The target was a DUF2262 domain-containing protein.

Target sequence: MKTITSNDLKNNQATILFNENPLTLVLEPDGEPLENTLKLTNSLIPRLNEMDGKAKKYLAKECLDTYNNKIRGEDKARLDLHSFENQLVLDEISFVGDDFMLFFYKGILEDFTWMASSSDGENFDEFDILT

Starting minibinder sequence: MKKVEDYTKEELKELIDKAEYFLKQGEEYKDYKYFYTASAIITNLKGISFSEFLSEEEWLLRILNPELREKLTFKIIDKMKKYAEELKDEFN

All structures and changes in binding described here were predicted by computation, and none was measured.

## Trial 1

With Y32F, Y34L and I63S applied to the starting binder, binding was presumably reduced, and the mutations were dropped. S63 hydrogen-bonded to the backbone of target I129 but lost the isoleucine's packing against target F112, while L34 only grazed target D30, where the tyrosine had rested. These losses may have outweighed the new contact between F32 and target F104.

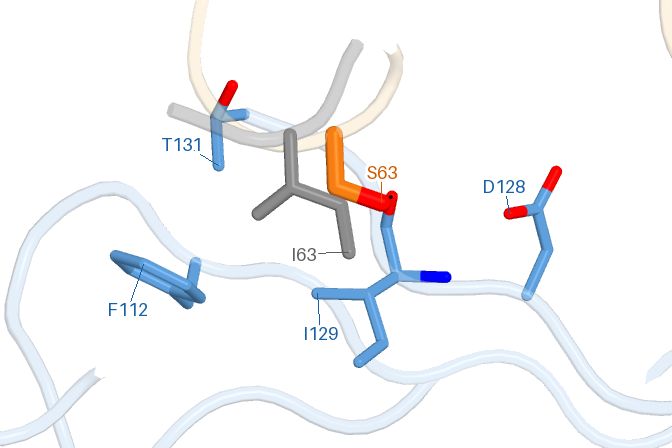
I63S beside target F112, I129 and T131, with the old side chain gray, the new one orange and target residues blue. These views use one predicted model apiece and draw its polar contacts as dashes; the description keeps to bonds found in a majority of the models.

## Trial 2

When T37I, S49A and L60E were introduced into the parent sequence, predicted binding was weakened. I37 met target V96 and F100 just as the threonine had. E60 largely lost the leucine's packing on target K70 and formed no salt bridge despite its opposite charge. The backbone of binder I63 also lost its hydrogen bond to target T131.

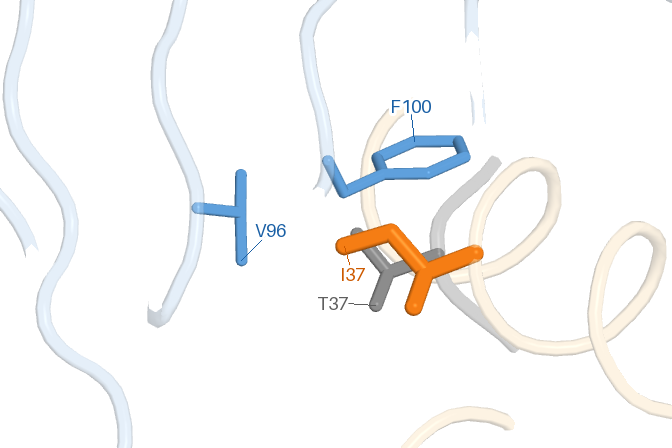
T37I with target V96 and F100.

## Trial 3

Under S49N, L60H and R62K, modelled binding was far worse. The binder could not be placed reliably, so its new contacts were unknown. In the parent sequence, L60 lay against target K70 and R62 formed a salt bridge with target D128. Lysine retains the charge but lacks arginine's broad hydrogen-bonding group, one possible contributor to the decline.

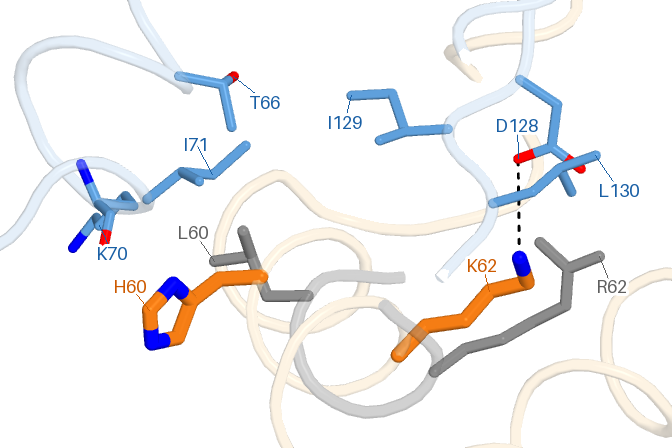
R62K and L60H with target residues including K70 and D128.

## Trial 4

For the variant carrying Y21G, K33E and R62W, binding was expected to be much weaker than the parent sequence's. No dependable binding geometry emerged. K33E reversed a charge that had sat against acidic target E28, R62W removed the partner of target D128, and glycine may have destabilized helix 1. Their effects could not be separated.

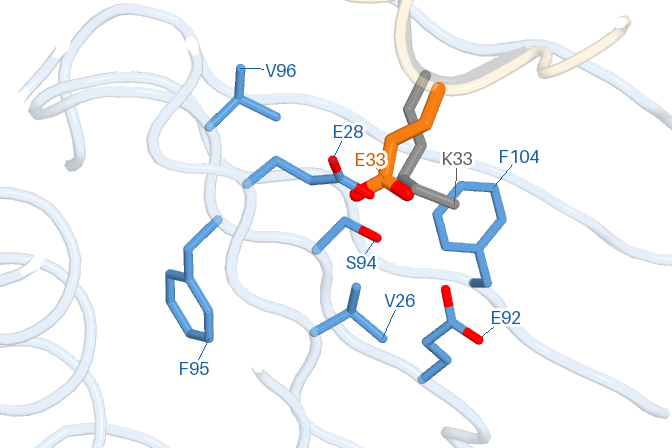
K33E, laid onto the earlier design's pose, near target E28, E92 and S94.

## Trial 5

According to the structural model, Y34R, L60I and R62L greatly decreased binding. The binder shifted, and R34 paired with target E92, whereas the tyrosine had touched target D30. I60 still contacted target K70, but L62 lay on target T131 with no bridge to target D128. The new salt bridge apparently did not compensate for the lost contacts.

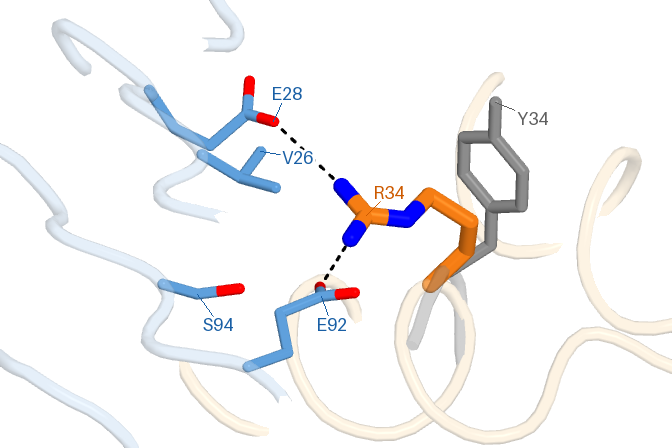
Y34R with target V26, E28, E92 and S94, the old binder laid onto the new pose.

## Trial 6

M1I, Y32F and F50E weakened predicted binding, leaving the starting binder as the parent sequence. F50 had covered target E126 and D128, and its replacement put a negative charge next to the former, probably causing repulsion. I1 lost the methionine's contact with target F100 and its backbone hydrogen bond with target S119. F32 made no lasting contact.

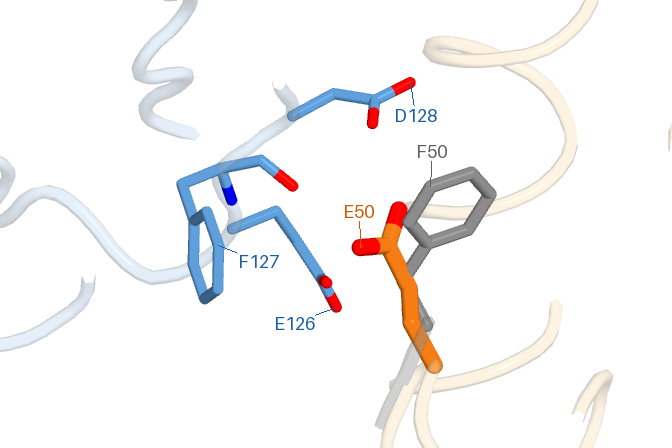
F50E with target E126, F127 and D128.

## Trial 7

With Y21H and T37Q applied, binding was presumably enhanced, and this variant became the parent sequence. H21 in helix 1 lost the tyrosine's marginal contact with target D30, and Q37 in helix 2 kept target F100 but released target V96. Binder M1, F22 and A40 also lost interactions, so the contacts did not explain the gain.

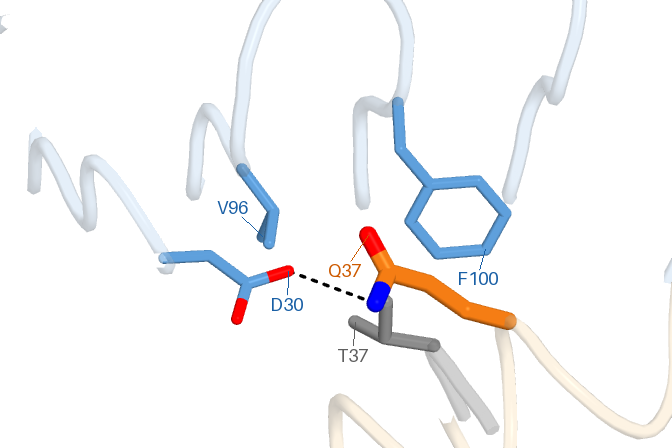
T37Q with target D30, V96 and F100.

## Trial 8

When K9F, E56D and L64K were introduced, computed binding was greatly weakened. In helix 3, K64 turned the leucine's glancing contacts into packing on target I71 and a hydrogen bond to the backbone of target K70. However, binder W59 came away from target F127. Neither F9 nor D56 engaged the target, and the cause of so large a loss remained unclear.

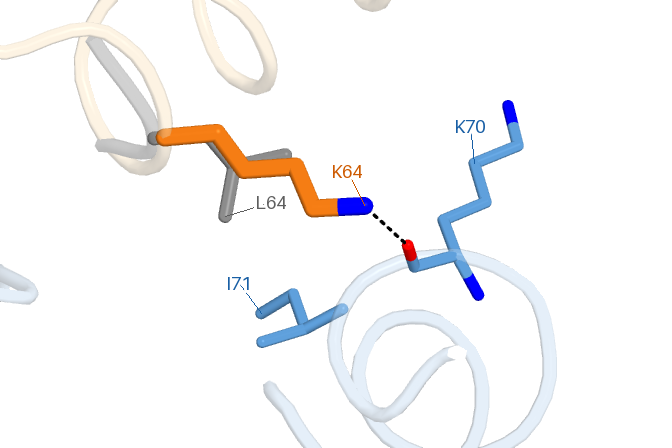
L64K with target K70 and I71.

## Trial 9

Under S39R and L60Y, predicted binding was far worse. R39 replaced the serine's hydrogen bond to target E126 with a salt bridge, and Y60 reached target T66 as well as K70. Elsewhere, binder Y34 lost its hydrogen bond to target D30, and F50 left target D128. The two bulkier side chains may have gained local contacts at the expense of the overall fit.

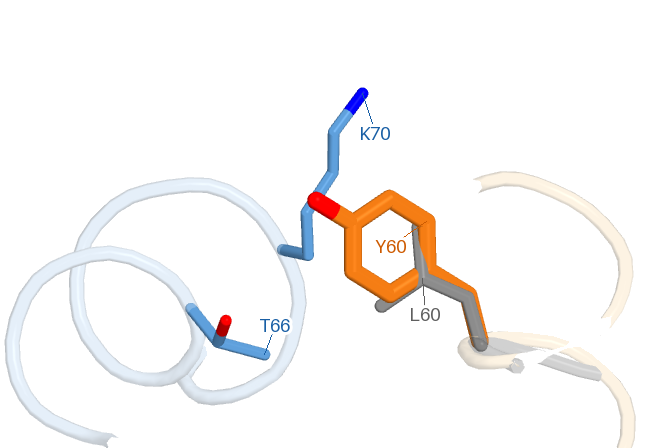
L60Y with target T66 and K70.

## Trial 10

For the K33H, Y36E and S39N variant, binding was expected to be much weaker than the parent sequence's. Its position on the target was uncertain. All three original residues had made polar contacts from helix 2: K33 with target E28, Y36 with target D128 and S39 with target E126. Y36 had also packed on target F100, L102 and M115, a hydrophobic patch probably ill suited to glutamate.

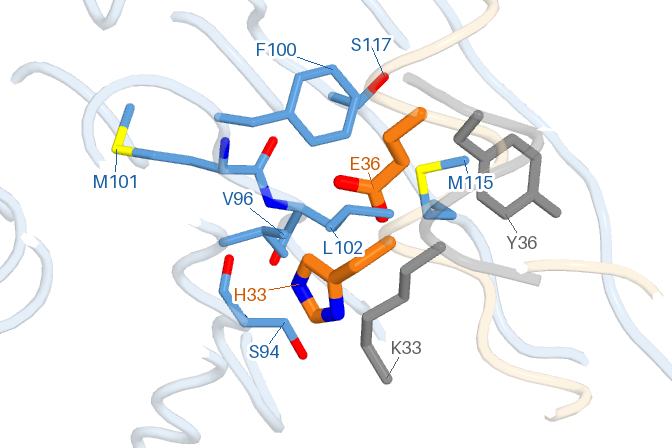
Y36E and K33H, laid onto the earlier design's pose, near target V96, F100, L102 and M115.

## Trial 11

According to the structural model, M1S, K33N and L60Q decreased binding. The shorter, neutral N33 made a hydrogen bond to target E28 in place of a salt bridge and no longer reached target S94 or V96, which plausibly contributed. Q60 preserved the contact with target K70, and S1 gave up only faint contacts.

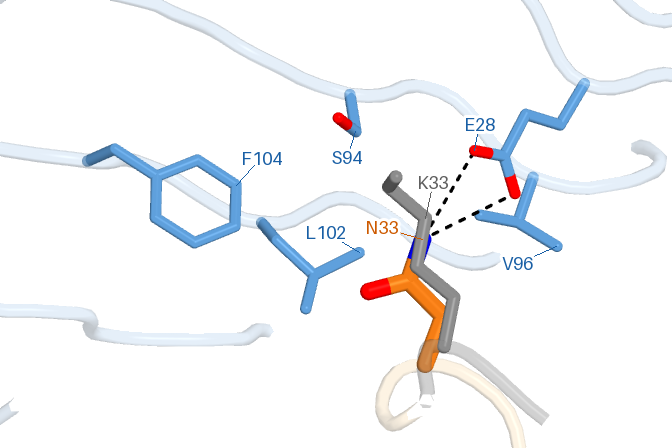
K33N with target E28, S94, V96 and L102.

## Trial 12

K30D, Q37T and E56D improved predicted binding and were carried forward. The restored T37 regained target V96 alongside F100, while binder D30 and D56 had no persistent partners. Binder H21 now hydrogen-bonded to target D30 and F22 met target F100, although K33 lost some packing. Since both directions of the exchange at position 37 accompanied gains, neither residue was clearly preferred.

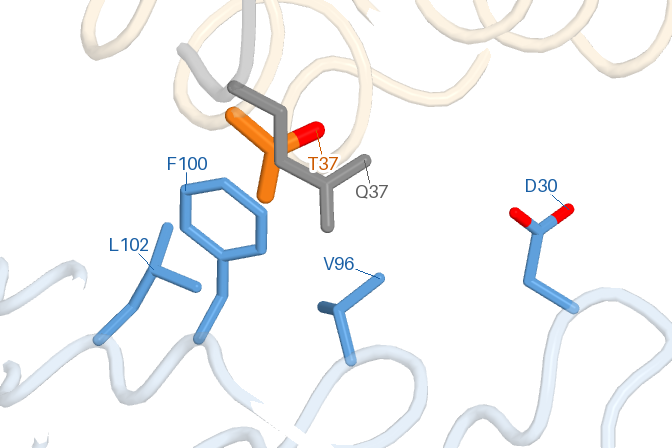
Q37T with target D30, V96, F100 and L102.

## Trial 13

With D31F, L64K and K82E applied, binding was presumably enhanced, giving a new parent sequence. D31F removed a negative charge near target E28, although the phenylalanine itself found no stable contact. K64 merely brushed the target, as the leucine had, and position 82 stayed off the interface. The binder shifted, bringing Y29 onto target V26 and E28 with a hydrogen bond to target E92, while H21 left target D30. Relieved repulsion and this new seating may explain the gain.

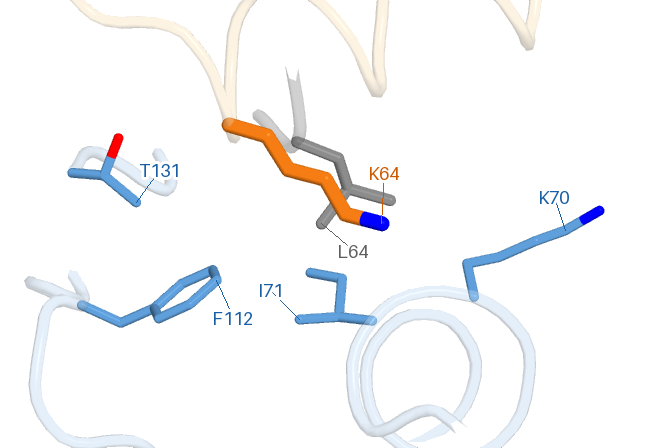
L64K with target K70, I71, F112 and T131.

## Trial 14

When K33M, I63L and K64S were introduced into the parent sequence, modelled binding was sharply weakened. M33 kept the packing on target V96 and F100 but lost the lysine's salt bridge to target D30, which also lost its hydrogen bond with binder Y34. L63 added packing on target F112 and T131, and S64 remained peripheral, so the missing polar contacts seemed the likelier cause.

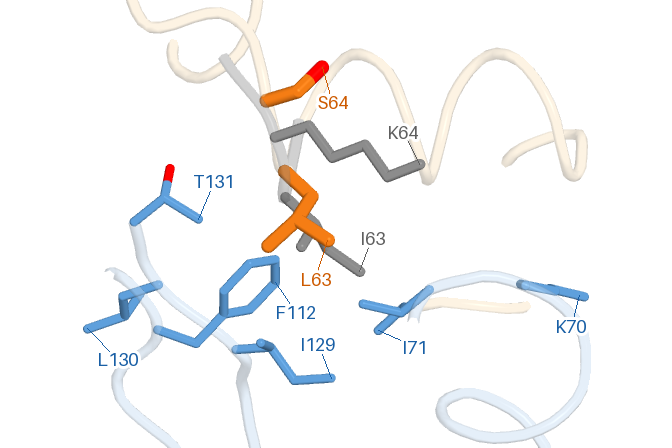
I63L and K64S with target I71, F112, I129 and T131.

## Trial 15

Under K3R, D30R and A40K, predicted binding was essentially unaffected, and the parent sequence was retained. R30 replaced a like-charge pairing with a salt bridge to target D30, and K40 added a bridge to target D125, which the alanine had only touched. R3 stayed clear of the target. The cost of ordering and desolvating long charged side chains may have offset the new bridges.

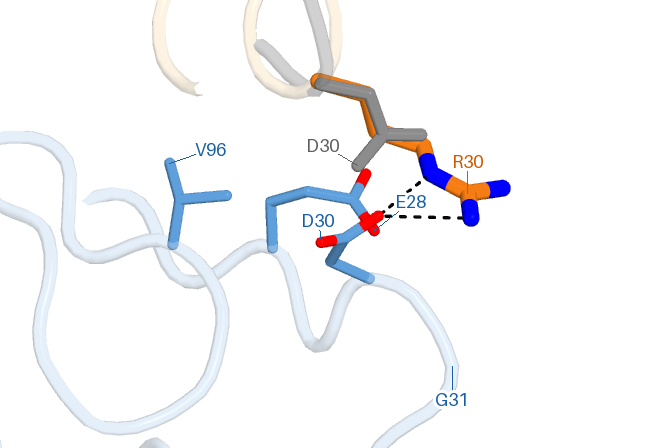
Binder D30R with target E28, D30 and V96.

## Trial 16

For the K2Y and S39A variant, binding was expected to be far weaker than the parent sequence's. A39 lost both the serine's hydrogen bond and its packing with target E126, and binder P66 left target T131. K2 had only skimmed target D120, and Y2 held no contact. This pointed to the serine hydroxyl, although S39A was not tested alone.

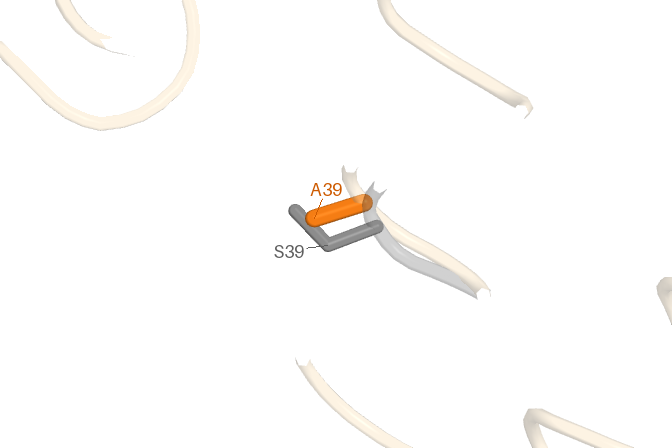
S39A, with the old binder laid onto the new pose and no target residue near enough to draw.

## Trial 17

According to the structural model, D30K and E52D left binding about the same, and they were not adopted. K30 packed on target E28 and D30 as the aspartate had, without the like-charge pairing, and loop position 52 remained out of contact. Together with trial 15, this suggested that charge at binder position 30 mattered little.

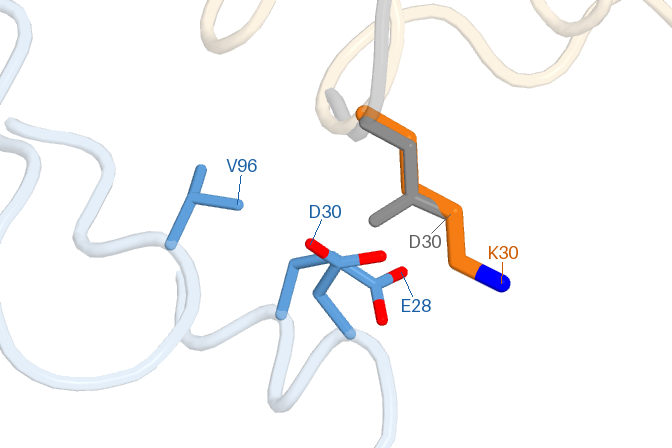
Binder D30K with target E28, D30 and V96.

## Final design and target preferences

The best design came from trial 13 and was predicted to bind far better than the start, with a confidently modelled interface. It carried Y21H, K30D, D31F, E56D, L64K and K82E.

Final sequence: MKKVEDYTKEELKELIDKAEHFLKQGEEYDFYKYFYTASAIITNLKGISFSEFLSDEEWLLRIKNPELREKLTFKIIDKMKEYAEELKDEFN

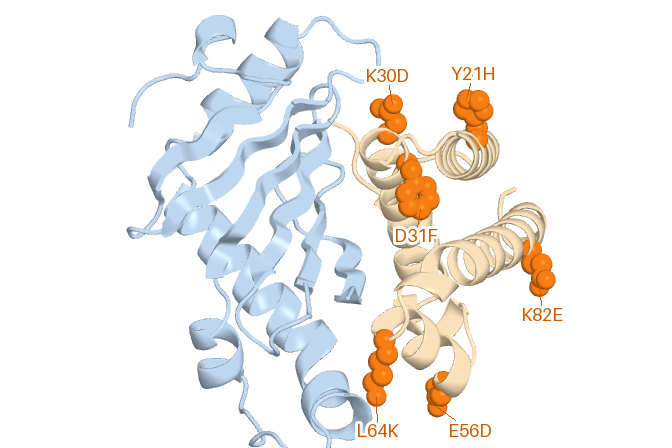
The final complex, with the target pale blue, the binder pale orange and side chains that differ from the start as orange spheres.

The predictions favored a binder whose helix 2 covered the hydrophobic face of the target's strands while pairing with the surrounding acids. Aromatic side chains supplied much of the cover: Y29 on target V26, Y32 on target L102, F104 and M115, and Y36 on target F100, L102 and M115. Polar contacts came from a long, positive K33 and from Y34 at target D30, a small hydroxyl-bearing S39 at target E126, and Y36 and R62 at target D128. Beyond helix 2, the models favored nonpolar side chains, with F50 over target E126 to D128, L60 against target K70, and I63 against target I71 and I129.

The predictions disfavored replacing K33, S39, L60 or R62, since every variant that did so fared worse. Acidic residues at binder positions 33, 36 and 50, and possibly 31, also appeared best avoided, whereas extra salt bridges at 30 and 40 brought no evident benefit. Because mutations were always tested in groups, each of these preferences remained an inference.